# Mutating a minibinder against an Amycolatopsis DUF4440 protein

The most distinctive residue of this site was an arginine on one of the target's strands, ringed by aromatic, aliphatic and acidic side chains from the binder. The target was a DUF4440 domain-containing protein from Amycolatopsis, possibly just one domain of it, and the binder was a 73-residue minibinder.

Target sequence: MLRPSAGANFEGVETFEELLTRWRDAEARGDARAWEPLLAADFRGDGPAGRVLGKADWPGRAPSGAFRWTILRVTPSVGVATGHRDGAGCTVVAARRAGRWQIVNVQRGS

Starting binder: MEKSRDELRDEINRMFNIAFSKVWSSSLSREEEERRLNELDFLVEEVYGDPDLSKERLEEILKQLKEIIERSN

Here is the predicted structure of the unmutated complex.
Amino acid sequence: MLRPSAGANFEGVETFEELLTRWRDAEARGDARAWEPLLAADFRGDGPAGRVLGKADWPGRAPSGAFRWTILRVTPSVGVATGHRDGAGCTVVAARRAGRWQIVNVQRGS
Amino acid sequence: MEKSRDELRDEINRMFNIAFSKVWSSSLSREEEERRLNELDFLVEEVYGDPDLSKERLEEILKQLKEIIERSN
């Protein structure tokens, strides 16, 4: 009944699905130290009140419901998934840069 | 009024969302779906692979995305 801490190592994220899993789990805990490295430096996401936010302003609150997704497309360097997050539809885009996957965009709806 | 780079990137992100949504919501053959996704792949890899794209290149990409979306009807 052990929950491995090593599973939160961000430098070794090798697949898009692993990235999404880690990000979901970190956000569910409200753990900014865990999710912040999963976001790219140029990250843009839909925040409260319809504002688009950069990485530094991304909210640290735990979502009210677990993120669930369907992967739409994976290329060698870009992944696109759609699903539901915090009671709303969302689309997540990630990019593989320098051998690791990071989230670059989160949009509400579709 | 001239759009900033951030505004262009935000608009491009919205256009990608629309483009993928149209592919997914259409009754396409598997071959046609793959063809449309392949067309989008070049643009997604350029936009998300290079955080330092110029404003001029972002404007060109946005135009191409709008054309792709229009053709997807």

All structures and outcomes here came from computer prediction, with nothing measured in an assay. Each round applied its mutations to the working design, meaning the best binder up to that point. Residues belong to the binder unless marked as the target's.

At the start, helix 1 ran from the target's Arg44, past its Asn105 and Gln107, to its Thr70 and Leu72. Helix 2 met that distinctive arginine, target Arg73, and continued toward target Val78, Val93 and Val104.

## Positions 13 and 48 and their neighbors

Round 1 combined p.Asn13Leu, p.Arg14His and p.Glu45His. Bearing these substitutions, the binder was predicted to bind much less strongly. Asn13 had rested on target Asn105 and made a backbone hydrogen bond with target Gln107, which Arg14 only grazed. On helix 2, Glu45 had hydrogen-bonded to target Thr75. The variant could not be placed reliably, so no single mutation could be blamed.

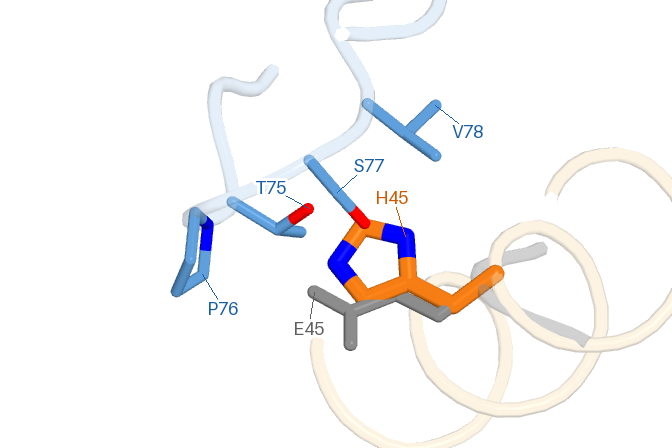
Close-up of p.Glu45His, overlaid on the earlier pose near target Thr75, Ser77 and Val78, with the old side chain gray, the new one orange and target residues blue. These views use one predicted model apiece and draw its polar contacts as dashes; the text follows the consensus of the predictions, so the two can differ.

Round 2 tried p.Tyr48Asn on helix 2. Compared with the working design, it showed a large loss of predicted affinity. Tyr48 had lain against target Val78, Val93 and Val104, with a backbone hydrogen bond to target Arg97. Asparagine kept all but the Val78 contact, while Glu45 lost its bond to target Thr75. A small amide probably covered this nonpolar patch less well than a ring.

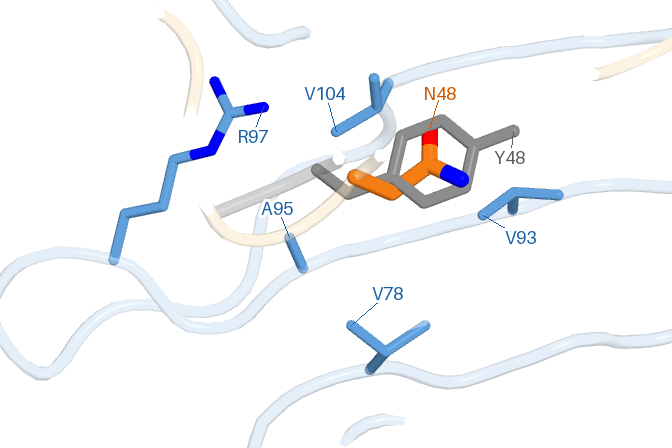
Position 48 under p.Tyr48Asn, with target Val78, Val93, Arg97 and Val104.

Round 3 tested p.Tyr48Arg. Under this mutation, the modelled interface became far weaker, and no dependable pose emerged. Arginine had the length that asparagine lacked, but it would have brought positive charge to the target's valines, close to target Arg97. Reach alone was apparently not enough.

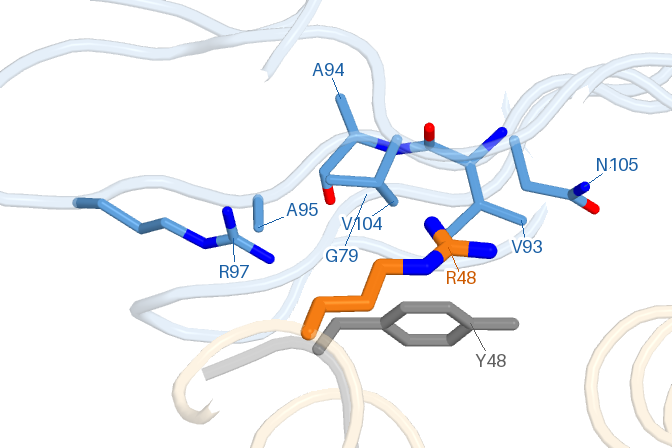
The p.Tyr48Arg variant overlaid on the earlier pose, beside target Val93, Arg97 and Val104.

Round 4 introduced p.Asn13Trp on helix 1. Predicted binding deteriorated sharply. Tryptophan reached beyond asparagine's partners to target Val80, Thr91 and Val93, and hydrogen-bonded to target Asn105 and Gln107. Those additions did not explain the loss. Tyr48 did lose touch with target Val78, so the bulky indole may have disturbed the seating of helix 2.

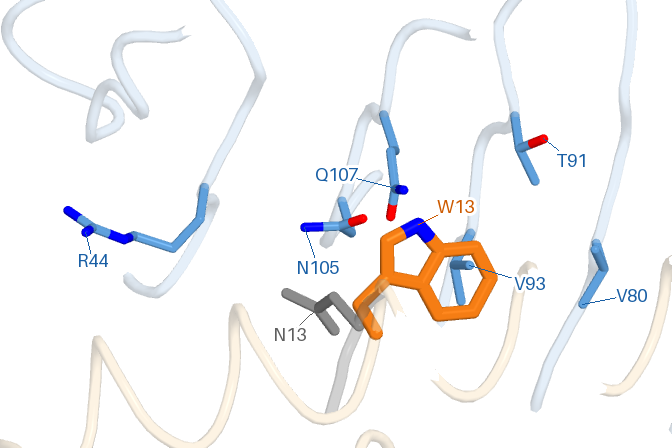
Position 13 under p.Asn13Trp, among target Val80, Thr91, Val93, Asn105 and Gln107.

## The two helices and the Arg44 edge

Round 5 made p.Asp6Ile, early in helix 1. Its computed effect on binding was favorable. Asp6 had leaned on target Arg44 without forming a salt bridge. Isoleucine hardly reached that arginine, and Pro51 lost its contact with target Asp42, so the contacts left the gain unexplained. Ile6 entered the working design.

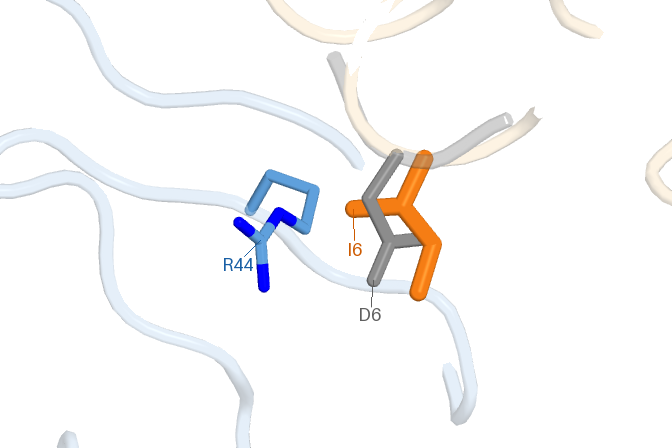
Position 6 under p.Asp6Ile, next to target Arg44.

Round 6 grouped p.Trp24Phe, p.Glu45Leu and p.Tyr48Phe. Bearing all three, the binder was expected to bind far less strongly. In the working design, Trp24 lay on target Leu72 and Thr82, Glu45 hydrogen-bonded to target Thr75 and Ser77, and Tyr48 covered the valine patch. Each mutation removed a polar group, and the variant had no trustworthy pose. Whether Tyr48 needed its hydroxyl remained open.

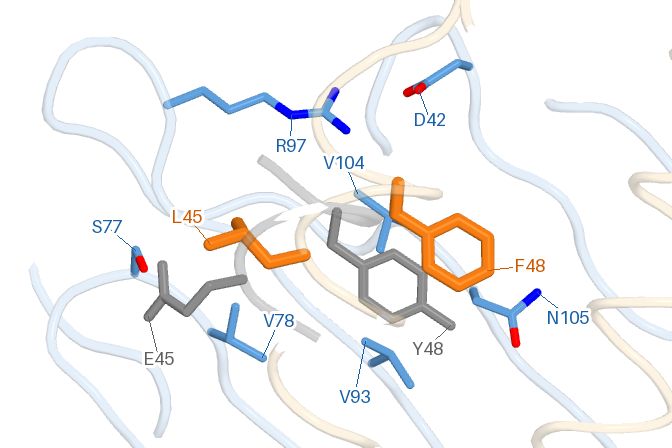
Close-up of p.Tyr48Phe and p.Glu45Leu, with target Ser77, Val78, Val93, Arg97 and Val104.

Round 7 applied p.Asp10Ala, p.Arg14Gln and p.Asn17Asp, all on helix 1. Relative to the working design, predicted affinity fell steeply. The salt bridges from Asp10 to target Arg44 and from Arg14 to target Asp46 disappeared, as did the hydrogen bonds from Asn17 to target Thr91, Gly109 and Ser110. The binder shifted, leaving Ala10 on target Ser110, Gln14 without a stable partner and Asp17 just brushing target Leu72. Together, these polar contacts had probably kept the helix in register.

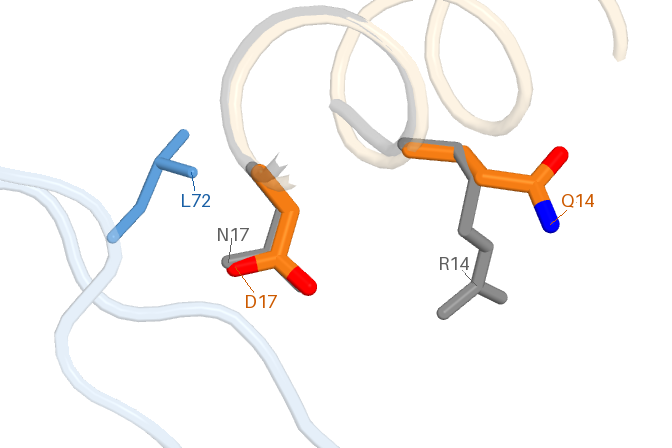
Close-up of p.Asn17Asp and p.Arg14Gln with target Leu72, the old binder overlaid on the new pose.

Round 8 tried p.Ser21Arg, further along helix 1. Under it, the modelled interface became neither clearly stronger nor weaker. Serine had only skimmed target Ser110, whereas arginine hydrogen-bonded to that residue's backbone and to target Thr82. The cost of ordering and desolvating a long charged side chain may have cancelled the benefit. Ser21 stayed.

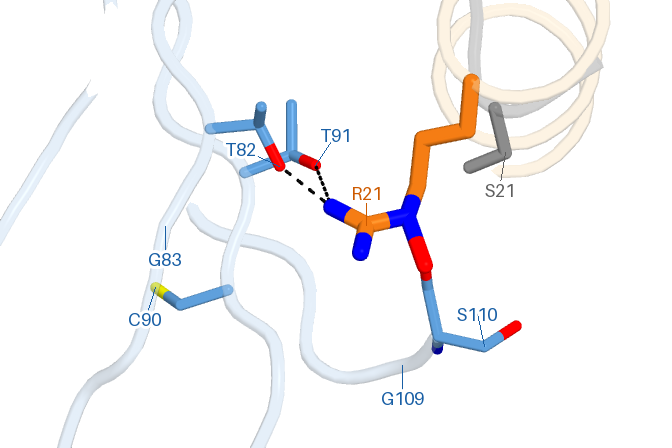
Position 21 under p.Ser21Arg, with target Thr82, Gly83 and Ser110.

Round 9 tested p.Asp10Asn. Computed binding deteriorated greatly. Asparagine still rested on target Val52 but lost the salt bridge to target Arg44. Since the two side chains are nearly the same shape, the missing charge was the likely cause in this design.

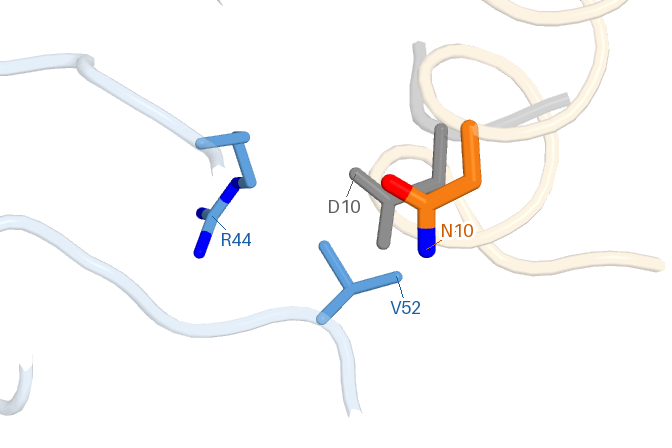
Position 10 under p.Asp10Asn, with target Arg44 and Val52.

Round 10 made p.Asp10Glu. The predicted effect was detrimental, though less so than with asparagine. Glutamate kept the salt bridge and lay against target Arg44, but gave up target Val52. Aspartate seemed to offer both the charge and the length to engage the two together.

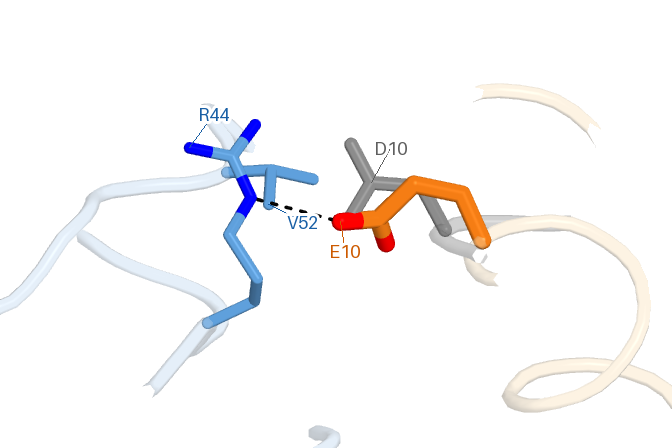
Position 10 under p.Asp10Glu, with target Arg44 and Val52.

## From Arg73 across the target's strands

Round 11 introduced p.Asp41Phe on helix 2. Bearing this substitution, the binder was predicted to bind more strongly. Asp41 had formed a salt bridge with target Arg73 and touched target Thr75. Phenylalanine gave up the bridge, stayed against both residues and extended to target Val78 and Val80. Covering those valines plausibly repaid the lost charge pair, and an aromatic ring can also sit well against arginine. Phe41 joined Ile6 in the working design.

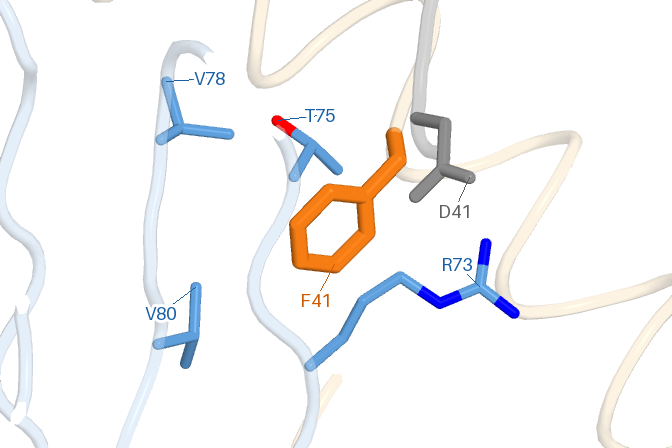
Position 41 under p.Asp41Phe, with target Arg73, Thr75, Val78 and Val80.

Round 12 repeated p.Asp10Asn with Phe41 in place. Compared with the new working design, it showed a loss of predicted affinity, milder than in round 9. The salt bridge to target Arg44 again vanished while the contact with target Val52 survived, and Trp24 came away from target Leu72. The charge still appeared useful.

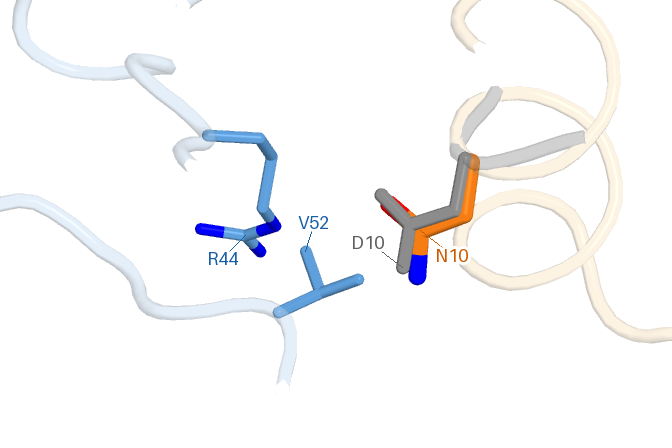
Close-up of p.Asp10Asn in the Phe41 design, with target Arg44 and Val52.

Round 13 combined p.Ile6Tyr, p.Asn13Thr and p.Asn38Tyr. Under these mutations, the modelled interface became much weaker. Tyr6 was as marginal to target Arg44 as isoleucine had been, and Thr13 hydrogen-bonded to target Asn105 where asparagine had rested on it. On helix 2, Tyr38 lost asparagine's hydrogen bond to target Arg73. The binder moved, taking Asn17 off target Thr91 and Phe20 off target Leu72 and Val80. Which mutation drove the shift was unresolved.

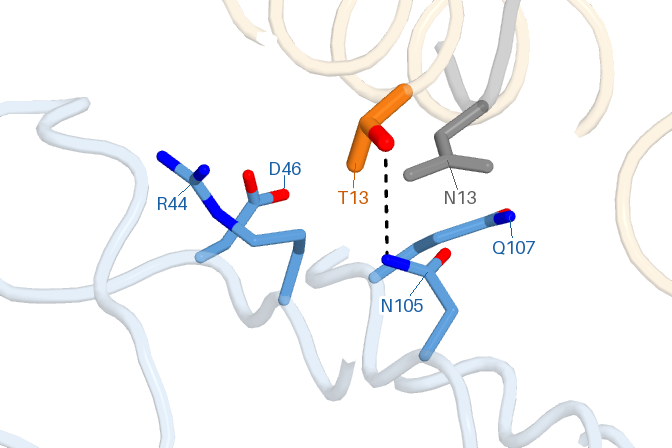
Position 13 under p.Asn13Thr, with target Arg44, Asp46, Asn105 and Gln107.

## Helix 1 and the target's loops

Round 14 brought together p.Asp10Asn, p.Asn17His and p.Ser21Arg. Predicted binding improved. Histidine kept asparagine's hydrogen bond to target Thr91 and its contact with target Gln107, and added packing against target Cys90 and Arg108 and a bond to the backbone of target Gly109. Where Ser21 had no lasting partner, arginine bonded to target Thr82 and the backbone of target Gly83, and lay on target Gly89. Asn10 again touched only target Val52.

All three mutations were carried forward. Given the earlier single mutations, His17 was a tempting explanation, but it was never tested alone, and the three may have acted together.

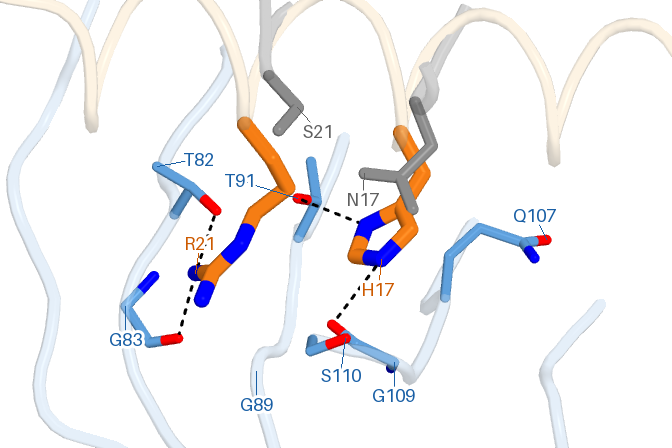
Close-up of p.Asn17His and p.Ser21Arg, with target Thr82, Gly83, Gly89, Thr91, Gln107 and Gly109.

Round 15 tried p.Arg21Gly. Its computed effect was detrimental. Glycine lost arginine's contacts with target Thr82, Gly83 and Gly89, although Trp24 now touched Gly83. Arginine had been neutral in round 8, so it may have become more useful beside His17. Alternatively, glycine may simply have loosened the helix.

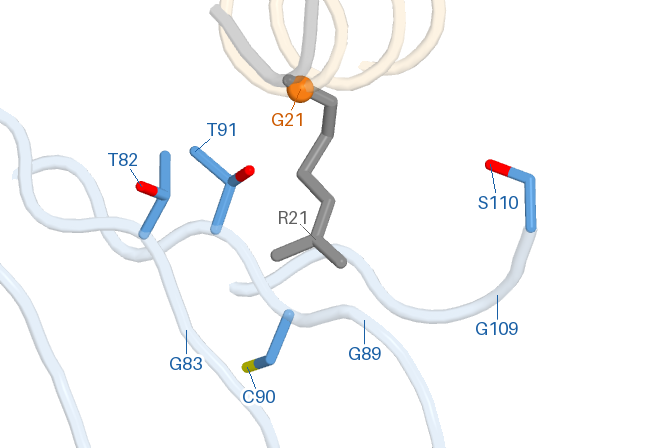
Position 21 under p.Arg21Gly, with target Thr82, Gly83 and Gly89.

Round 16 tested p.Asn13Pro. Bearing it, the binder was predicted to bind with about the same strength. Proline sat against target Asn105 and Gln107 as asparagine had, while new hydrogen bonds linked Asn10 to target Arg44 and Glu45 to target Ser77. Set beside the tryptophan result, this suggested that compactness mattered more here than the amide, though proline usually strains a helix. Asn13 stayed.

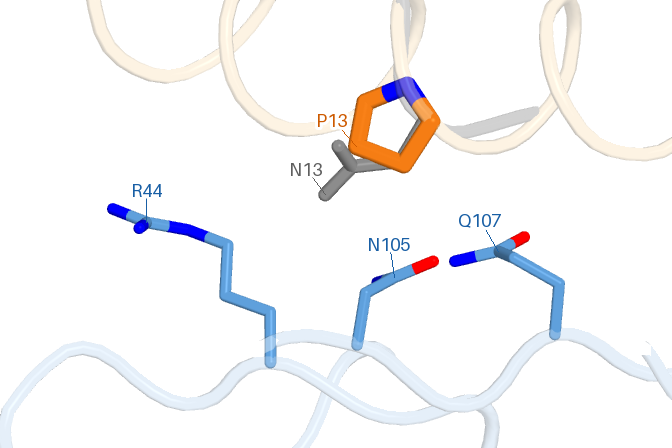
Position 13 under p.Asn13Pro, with target Arg44, Asn105 and Gln107.

## Helix 2 on the valine patch

Round 17 made p.Val44Ile. Against the working design, it showed a large loss of predicted affinity. Both side chains touched target Val78, but on helix 1, Asn13 lost target Gln107, and His17 lost target Cys90 and its bond to target Thr91. One extra carbon in a snug spot may have been enough to displace the neighboring helix.

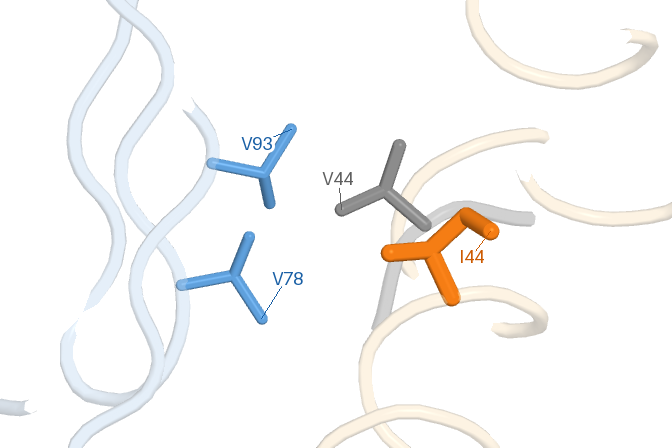
Position 44 under p.Val44Ile, with target Val78 and Val93.

Round 18 introduced p.Tyr48Lys. Under this mutation, the modelled interface became far weaker. Tyr48 had been lying on target Val93, Val104 and Asn105, with its backbone bond to target Arg97, and the lysine variant could not be docked with any certainty. As with arginine, a flexible cation seemed a poor substitute for the ring.

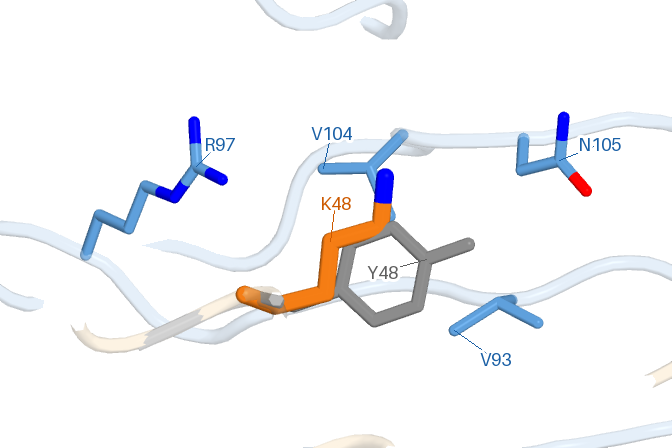
The p.Tyr48Lys variant overlaid on the earlier pose, with target Val93, Arg97, Val104 and Asn105.

## The resulting design and what the target favored

The best design was the one from round 14, carrying p.Asp6Ile, p.Asp10Asn, p.Asn17His, p.Ser21Arg and p.Asp41Phe. Its interface was modelled with confidence, and its predicted binding was far better than at the start.

Final binder: MEKSRIELRNEINRMFHIAFRKVWSSSLSREEEERRLNELFFLVEEVYGDPDLSKERLEEILKQLKEIIERSN

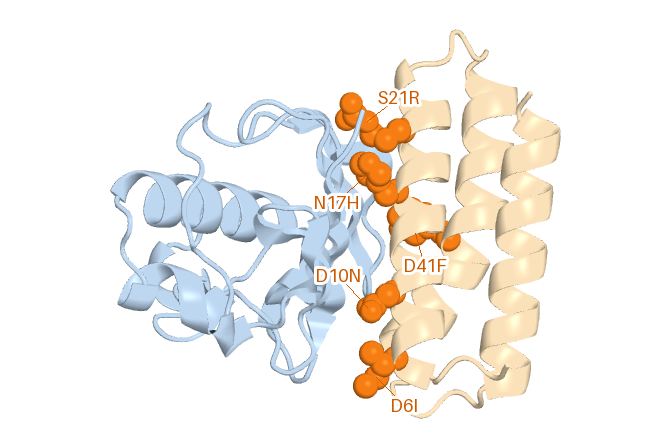
The whole final complex, with the target pale blue, the binder pale orange and the side chains that differ from the start as orange spheres.

On helix 2, the predictions favored aromatic cover for the target's valines: Phe41 over target Val78 and Val80 beside target Arg73, and Tyr48 over target Val93 and Val104. Between them, position 44 preferred valine to the larger isoleucine. Asn38 and Glu45 supplied hydrogen bonds to target Arg73 and Thr75, though neither was mutated alone.

On helix 1, they favored a compact residue at 13 and the combination that included His17 and Arg21, whose side chains could hydrogen-bond to target Thr91, Thr82 and nearby loop backbone. Phe20 and Trp24 covered target Leu72, without being tested individually. Isoleucine beat aspartate at 6 for no evident reason. Position 10 preferred aspartate facing target Arg44 in every single-mutation test, so Asn10 may have been merely tolerated in the final design.

The changes to avoid, by these predictions, were a small amide or a positive charge at 48, extra bulk at 13 or 44, and glycine at 21.